# Side-chain substitutions in a minibinder against PqqD

Target, pyrroloquinoline quinone biosynthesis protein PqqD from Calotrichaceae: MFNSMINHNCPRLVKGARLFWDDVRQQKFLLFPEGALVLNNTSWDILQLCDGRHTVTDIVGILSAEYSHPNIEPDVLKLLNKITERGFLYYDPSSI

Starting minibinder, 92 residues: NPNPRRVRAVREIDGEEVDIEVILRKEGEKIVVEIRFTYPPGSPFKELIGNGSSKDPEKILEHVERVLDKQGAEAEEIIEKLEKELEIVASQ

The two are predicted to dock like this:
Amino acid sequence: MFNSMINHNCPRLVKGARLFWDDVRQQKFLLFPEGALVLNNTSWDILQLCDGRHTVTDIVGILSAEYSHPNIEPDVLKLLNKITERGFLYYDPSSI
Amino acid sequence: NPNPRRVRAVREIDGEEVDIEVILRKEGEKIVVEIRFTYPPGSPFKELIGNGSSKDPEKILEHVERVLDKQGAEAEEIIEKLEKELEIVASQ
């Protein structure tokens, strides 16, 4: 039911995947060698925190406060799972 | 004036109805492919775009199948349609 192991881990974008704002297209991208993923605003904000230094709990807390939104956690978990399944994200244990 | 060929499909992926478009065109001796997934409103993604190129049509098919499999989209019907479109593109 609860994914406690992932909540203590720090998601990190893999080498070769990077976030990019395209001013011409006015679109937020996750770029990788064989393509691109166009992100909505929430997904963009989540992935900006995926630097290996924020736990999933940290990310939920930061964005919940920023959006004044009481139930952001399902959106965070859904995005993190989708990106991980695609091979663009992995998890480190909390190093702090 | 290039004549790109397109194969369209709709798939349900993780409870979302995703539009898939595979676009083929000839650039010199290479075939260039773009695979575009368009997600419904409310999805964390707006689009996913995969790209590839090869002189070999079979490698194009292998690449498209790999992308579709990775995204959880059933590939068989799309690949069958792409085989026909690749013959047209290769002849341009």
């Amino acid at each position: 039911m609860f994914n406690s192991m992932i909540n203590h881990n720090c998601p990190r974008l893999v080498k070769g995947a990077r976030l990019f704002w395209d001013d011409v297209r006015q679109q937020k991208f996750l770029l990788f060698p064989e393509g691109a993923l166009v992100l909505n605003n929430t997904s963009w904000d989540i992935l900006q925190l995926c630097d290996g230094r924020h736990t999933v709990t940290d990310i939920v807390g930061i964005l919940s406060a920023e959006y004044s939104h009481p139930n952001i956690e399902p959106d965070v978990l859904k995005l993190l799972n989708k990106i991980t399944e695609r091979g663009f994200l992995y998890y480190d244990p909390s190093s702090i | 004036n290039p004549n790109p060929r397109r194969v369209r499909a709709v798939r349900e992926i993780d409870g979302e109805e995703v539009d898939i478009e595979v676009i083929l065109r000839k650039e010199g001796e290479k075939i260039v492919v773009e695979i575009r997934f368009t997600y419904p409103p409310g999805s964390p993604f707006k689009e996913l775009i995969g790209n590839g190129s090869s002189k070999d049509p079979e490698k194009i098919l292998e690449h498209v199948e790999r992308v579709l499999d990775k995204q959880g989209a059933e590939a068989e019907e799309i690949i069958e349609k792409l085989e026909k479109e690749l013959e047209i593109v290769a002849s341009q």

The site combined an exposed strand (target A36–L39) with a helical face bearing hydrophobic L79 and I83 and basic K78, K82 and R86. Binder residues 46–51 paired with the strand and its adjoining loop, while P44 and F45 lay against the helix.

Nothing was measured in a laboratory; all structures and outcomes were computed. Each round was compared with the template, the best design up to that point, and every substitution was made in the binder.

## Y39F + Q71K

Y39F + Q71K was predicted to be neutral for binding, and the template stayed. Both original side chains hydrogen-bonded to target R86. F39, lacking the hydroxyl, only grazed it, and K71 placed a like charge nearby. The contacts did not explain why this was tolerated.

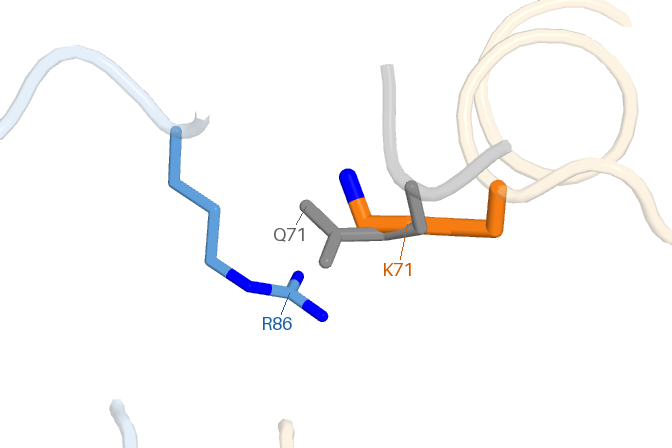
Q71K beside target R86, with the old side chain gray, the new one orange and target residues blue. Each close-up shows one of several predicted models, with close polar atoms joined by dashes; only those that persist from model to model count as bonds in the text.

## D14N + E16D

D14N + E16D likely made the design a looser binder than the template. Neutral N14 gave up a salt bridge to target K82, and the shorter D16 reached K82 but no longer K78. Poorer charge pairing with the basic helix may have been responsible.

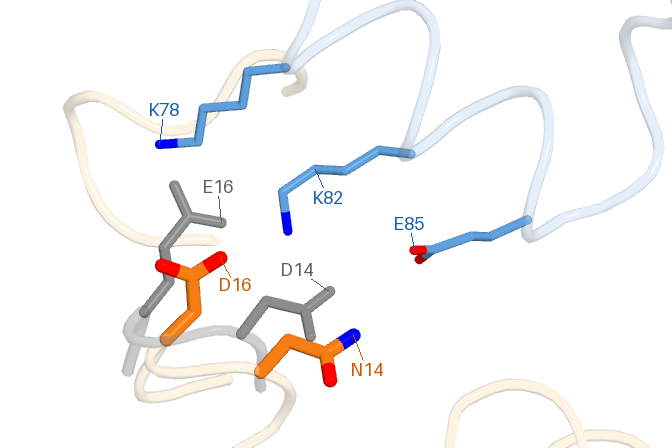
D14N + E16D with target K78, K82 and E85.

## K46W + I49V

K46W + I49V was a large setback for predicted binding. K46 and I49 had made backbone hydrogen bonds to target V38 and A36, but the variant could not be placed reliably. A bulky tryptophan may have disturbed the strand pairing, although I49V could also have contributed.

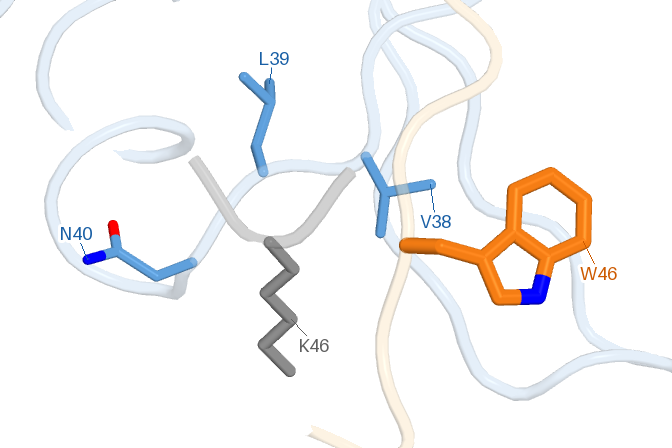
K46W near target V38, L39 and N40, with the variant laid onto the earlier pose.

## P44F + K70D

With P44F + K70D, modelled association was favored over the template. F44 kept proline's backbone hydrogen bonds to target N40 and S43 and extended its packing from L79 and K82 to D75 and K78. D70 abandoned the lysine's contacts with target R86. Elsewhere, binder R66 gained a salt bridge to target E34, and binder E16 lost both of its own. The ring's broader coverage was a plausible cause, though not isolated. This variant became the template.

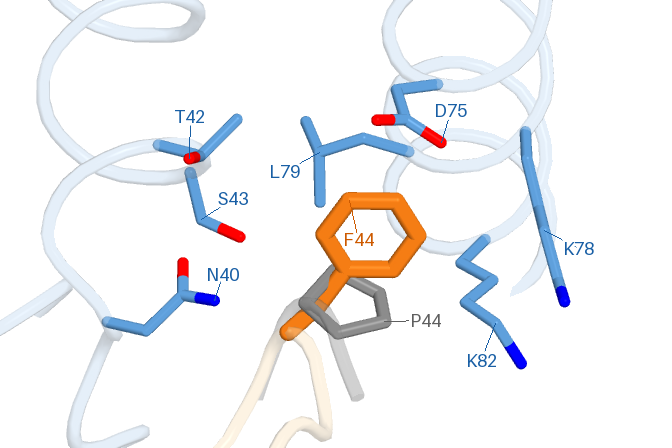
P44F with target N40, S43, D75, K78, L79 and K82.

## D14N + F44G

After D14N + F44G, the complex was expected to form far less readily. G44 lost all the ring's packing and the backbone bond to target N40, while N14 lost the salt bridge to target K82. Glycine probably left the helix uncovered and the binder loop more flexible, but the two effects could not be separated.

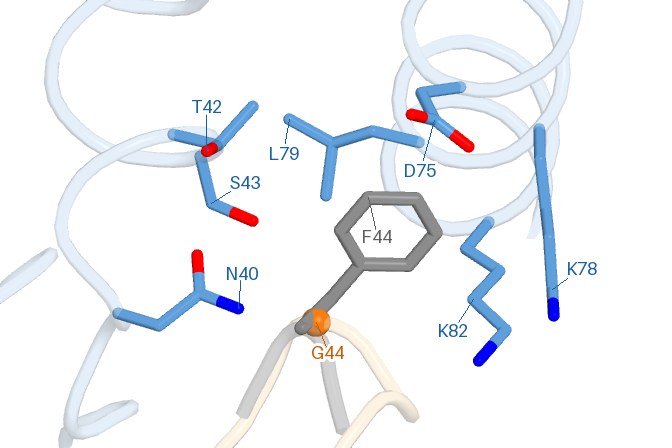
F44G with target N40, S43, D75, K78, L79 and K82.

## F45M

With F45M, the binder's predicted hold loosened. F45 had rested against target L37, L39, L79, K82, I83 and R86, bridging strand and helix; methionine retained only L37 and R86. Hydrophobicity alone seemed insufficient, with the broad ring needed to fill this space.

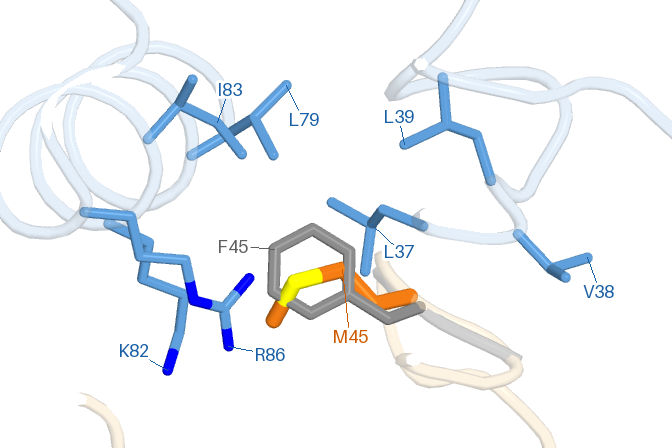
F45M among target L37, L39, L79, K82, I83 and R86.

## F44P + E47M

F44P + E47M was predicted to be detrimental to binding. Proline preserved the backbone bonds but packed only against target K82, and M47 contacted target V38 as glutamate had. Reduced coverage of the helix was the more visible loss, although E47M may have shared the cost.

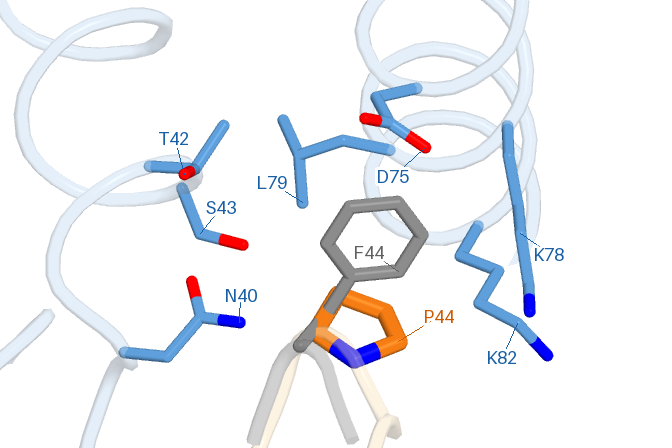
F44P with target N40, S43, D75, K78, L79 and K82.

## H63M

H63M likely made the design a tighter binder. Histidine had packed against target E34, whereas methionine scarcely reached it, and binder D14 gained a salt bridge to target R86. The local contacts did not explain the gain, which may have been indirect. M63 was carried forward.

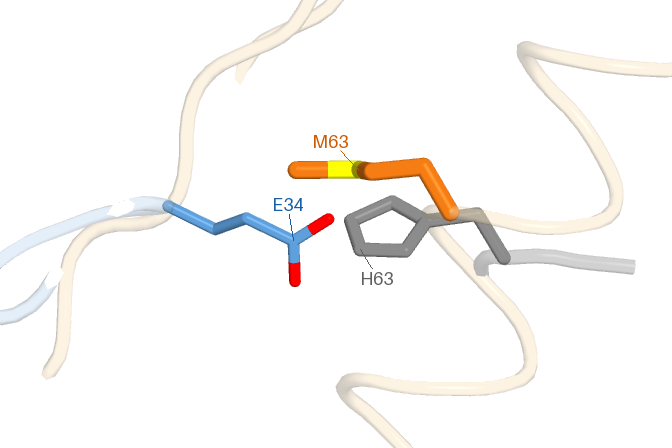
H63M beside target E34.

## E47I

E47I was a setback for predicted binding. Isoleucine kept both the backbone pairing and the packing with target V38, while the bridge from binder D14 to target R86 disappeared. A more hydrophobic side chain thus added no contact, and the reason for the decline remained uncertain.

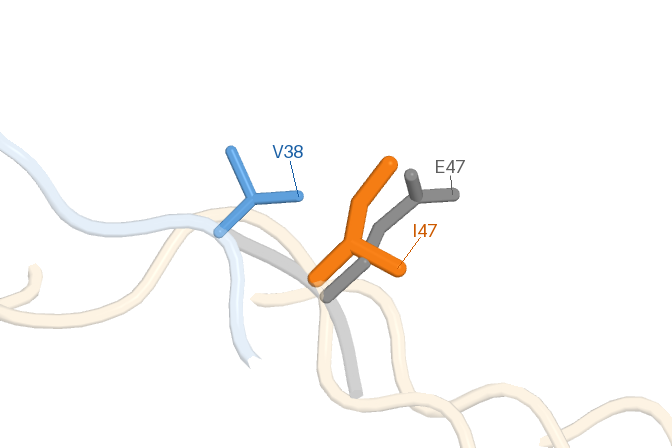
E47I beside target V38.

## E47D + L48T

With E47D + L48T, modelled association was strongly disfavored, and no dependable binding mode emerged. E47 had paired with target V38, and L48 had covered target F32 and L37. Aspartate suits strands poorly, and threonine offers less nonpolar surface than leucine, so either could have undermined this segment.

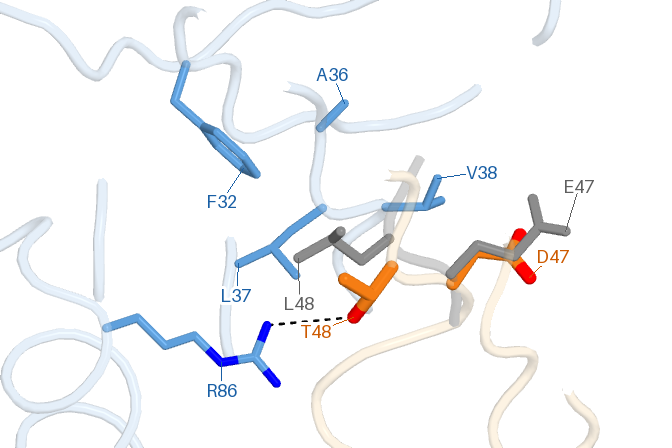
E47D + L48T with target F32, A36, L37, V38 and R86.

## F45Q + R66Y

After F45Q + R66Y, the complex was expected to form far less readily, and its arrangement was uncertain. The pair put a polar amide in place of the ring between strand and helix and removed the charge that paired with target E34. The result agreed with a need for phenylalanine at 45, without isolating it.

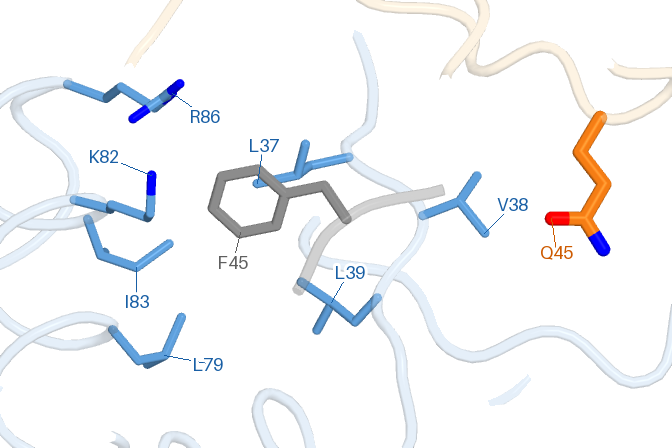
F45Q near target L37, L39, L79, I83 and R86, with the variant laid onto the earlier pose.

## N51D

With N51D, the predicted hold on the target loosened. N51 had made a backbone hydrogen bond to target E34, which D51 hardly touched. Repulsion between the two carboxylates may have opened this end of the strand pairing.

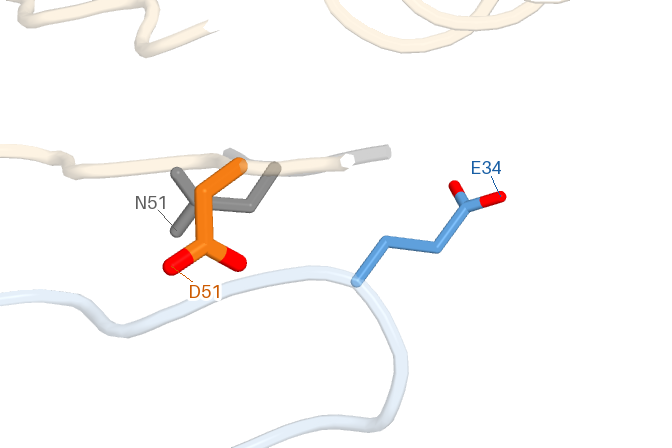
N51D beside target E34.

## E16A

E16A was predicted to be detrimental to binding. By now E16 only brushed target K82, and alanine made no lasting contact. Binder D14 also lost its bridge to target R86, so the glutamate may have acted indirectly or through general attraction to the basic helix.

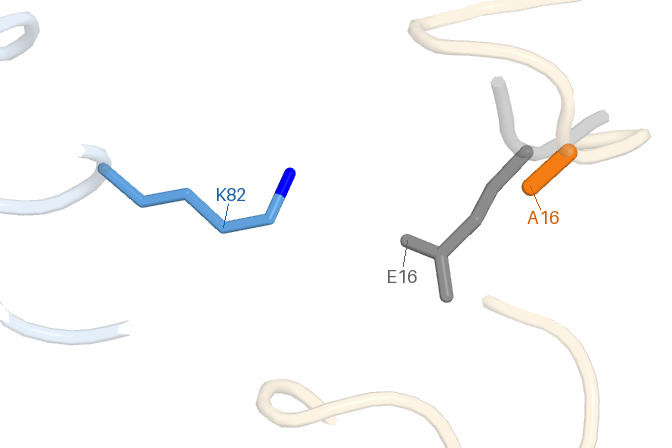
E16A near target K82.

## D14S

D14S likely made the design a looser binder. Serine escaped the like charge of target E85 but surrendered salt bridges to target K82 and R86. Binder E16 picked up K82, apparently without compensating. Together with the D14N variants, this suggested that position 14 needed its negative charge.

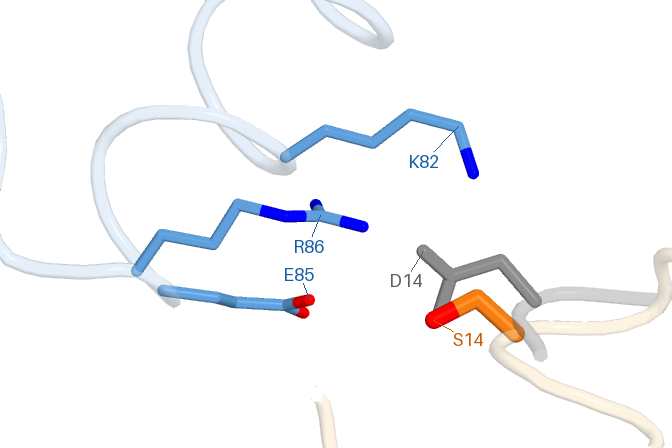
D14S with target K82, E85 and R86.

## E16I + K46L

E16I + K46L was a setback for predicted binding. L46 kept the contacts with target V38 and added packing against L39 and N40, but I16 made no persistent contact and binder D14 lost both salt bridges. As with E16A, removing the acid at 16 may have unsettled its neighbor.

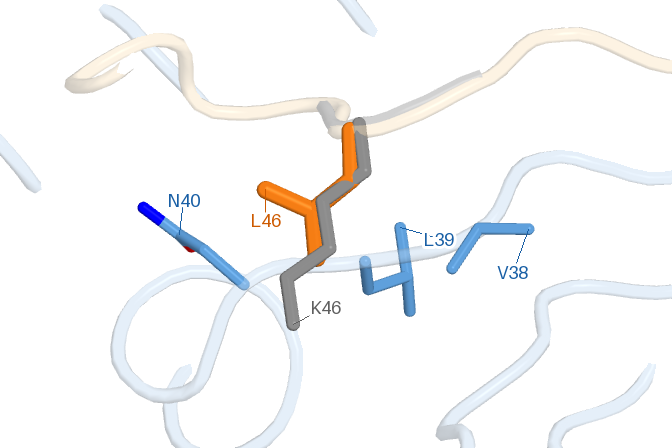
K46L with target V38, L39 and N40.

## V22I + F44P

With V22I + F44P, modelled association was strongly disfavored. Neither residue at 22 engaged the target, while proline again shrank the packing at 44 to target K82 alone. Binder F45 and L48 also lost contact with target L39 and F32, respectively. Losing the ring was the likelier cause, though V22I might have altered the binder's fold.

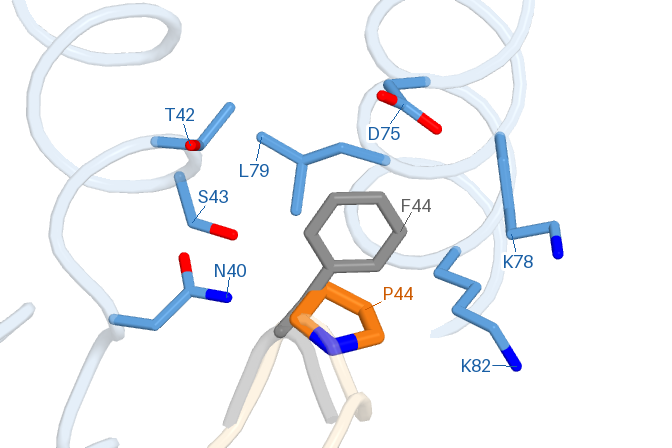
F44P with target N40, S43, D75, K78, L79 and K82.

## D70R + E74Y

After D70R + E74Y, the complex was expected to form more readily. D70 had only skimmed target E85 and R86, whereas the longer R70 hydrogen-bonded to the R86 backbone and packed against R86 and F88. Position 74 made no stable contact before or after. Arginine's reach offered an explanation, although an indirect contribution from Y74 was not excluded. Both substitutions were retained.

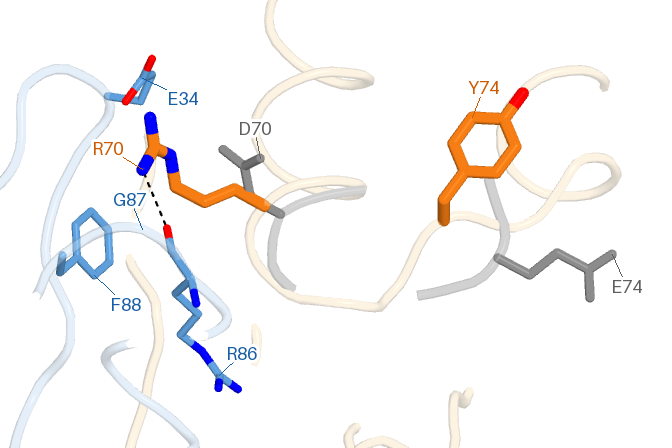
D70R + E74Y with target E34, R86, G87 and F88.

## The resulting design

The best design carried P44F, H63M, K70R and E74Y relative to the start. Its interface was modelled with confidence, and it was predicted to bind far better than the starting minibinder.

Final sequence: NPNPRRVRAVREIDGEEVDIEVILRKEGEKIVVEIRFTYPPGSFFKELIGNGSSKDPEKILEMVERVLDRQGAYAEEIIEKLEKELEIVASQ

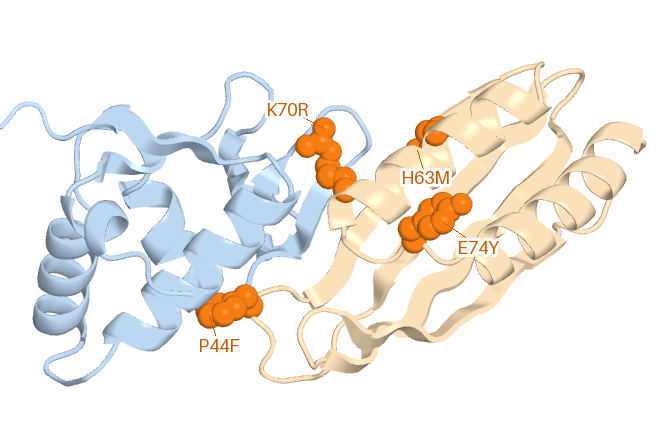
The final complex, with the target pale blue, the binder pale orange and side chains differing from the start as orange spheres.

## What the target wanted from a binder

The predictions favored two adjacent aromatic residues: binder F44 along the target helix from D75 to K82, and F45 between that helix and target L37 and L39. Every variant that replaced either ring fared worse.

They also favored an intact binder strand at 46–51, paired with target V38, A36 and E34, with K46 and E47 retained, hydrophobic L48 against target F32 and L37, and neutral N51. An acid at 51 was disfavored, as were the combinations containing W46 or D47 and T48.

At the rim, the predictions preferred acidic D14 and E16 near the target's basic helix. The best design also paired binder R66 with target E34, extended R70 to target R86 and F88, and held M63, whose benefit remained unexplained. Trading binder glutamates at 16 or 47 for nonpolar side chains was consistently unfavorable in the variants modelled.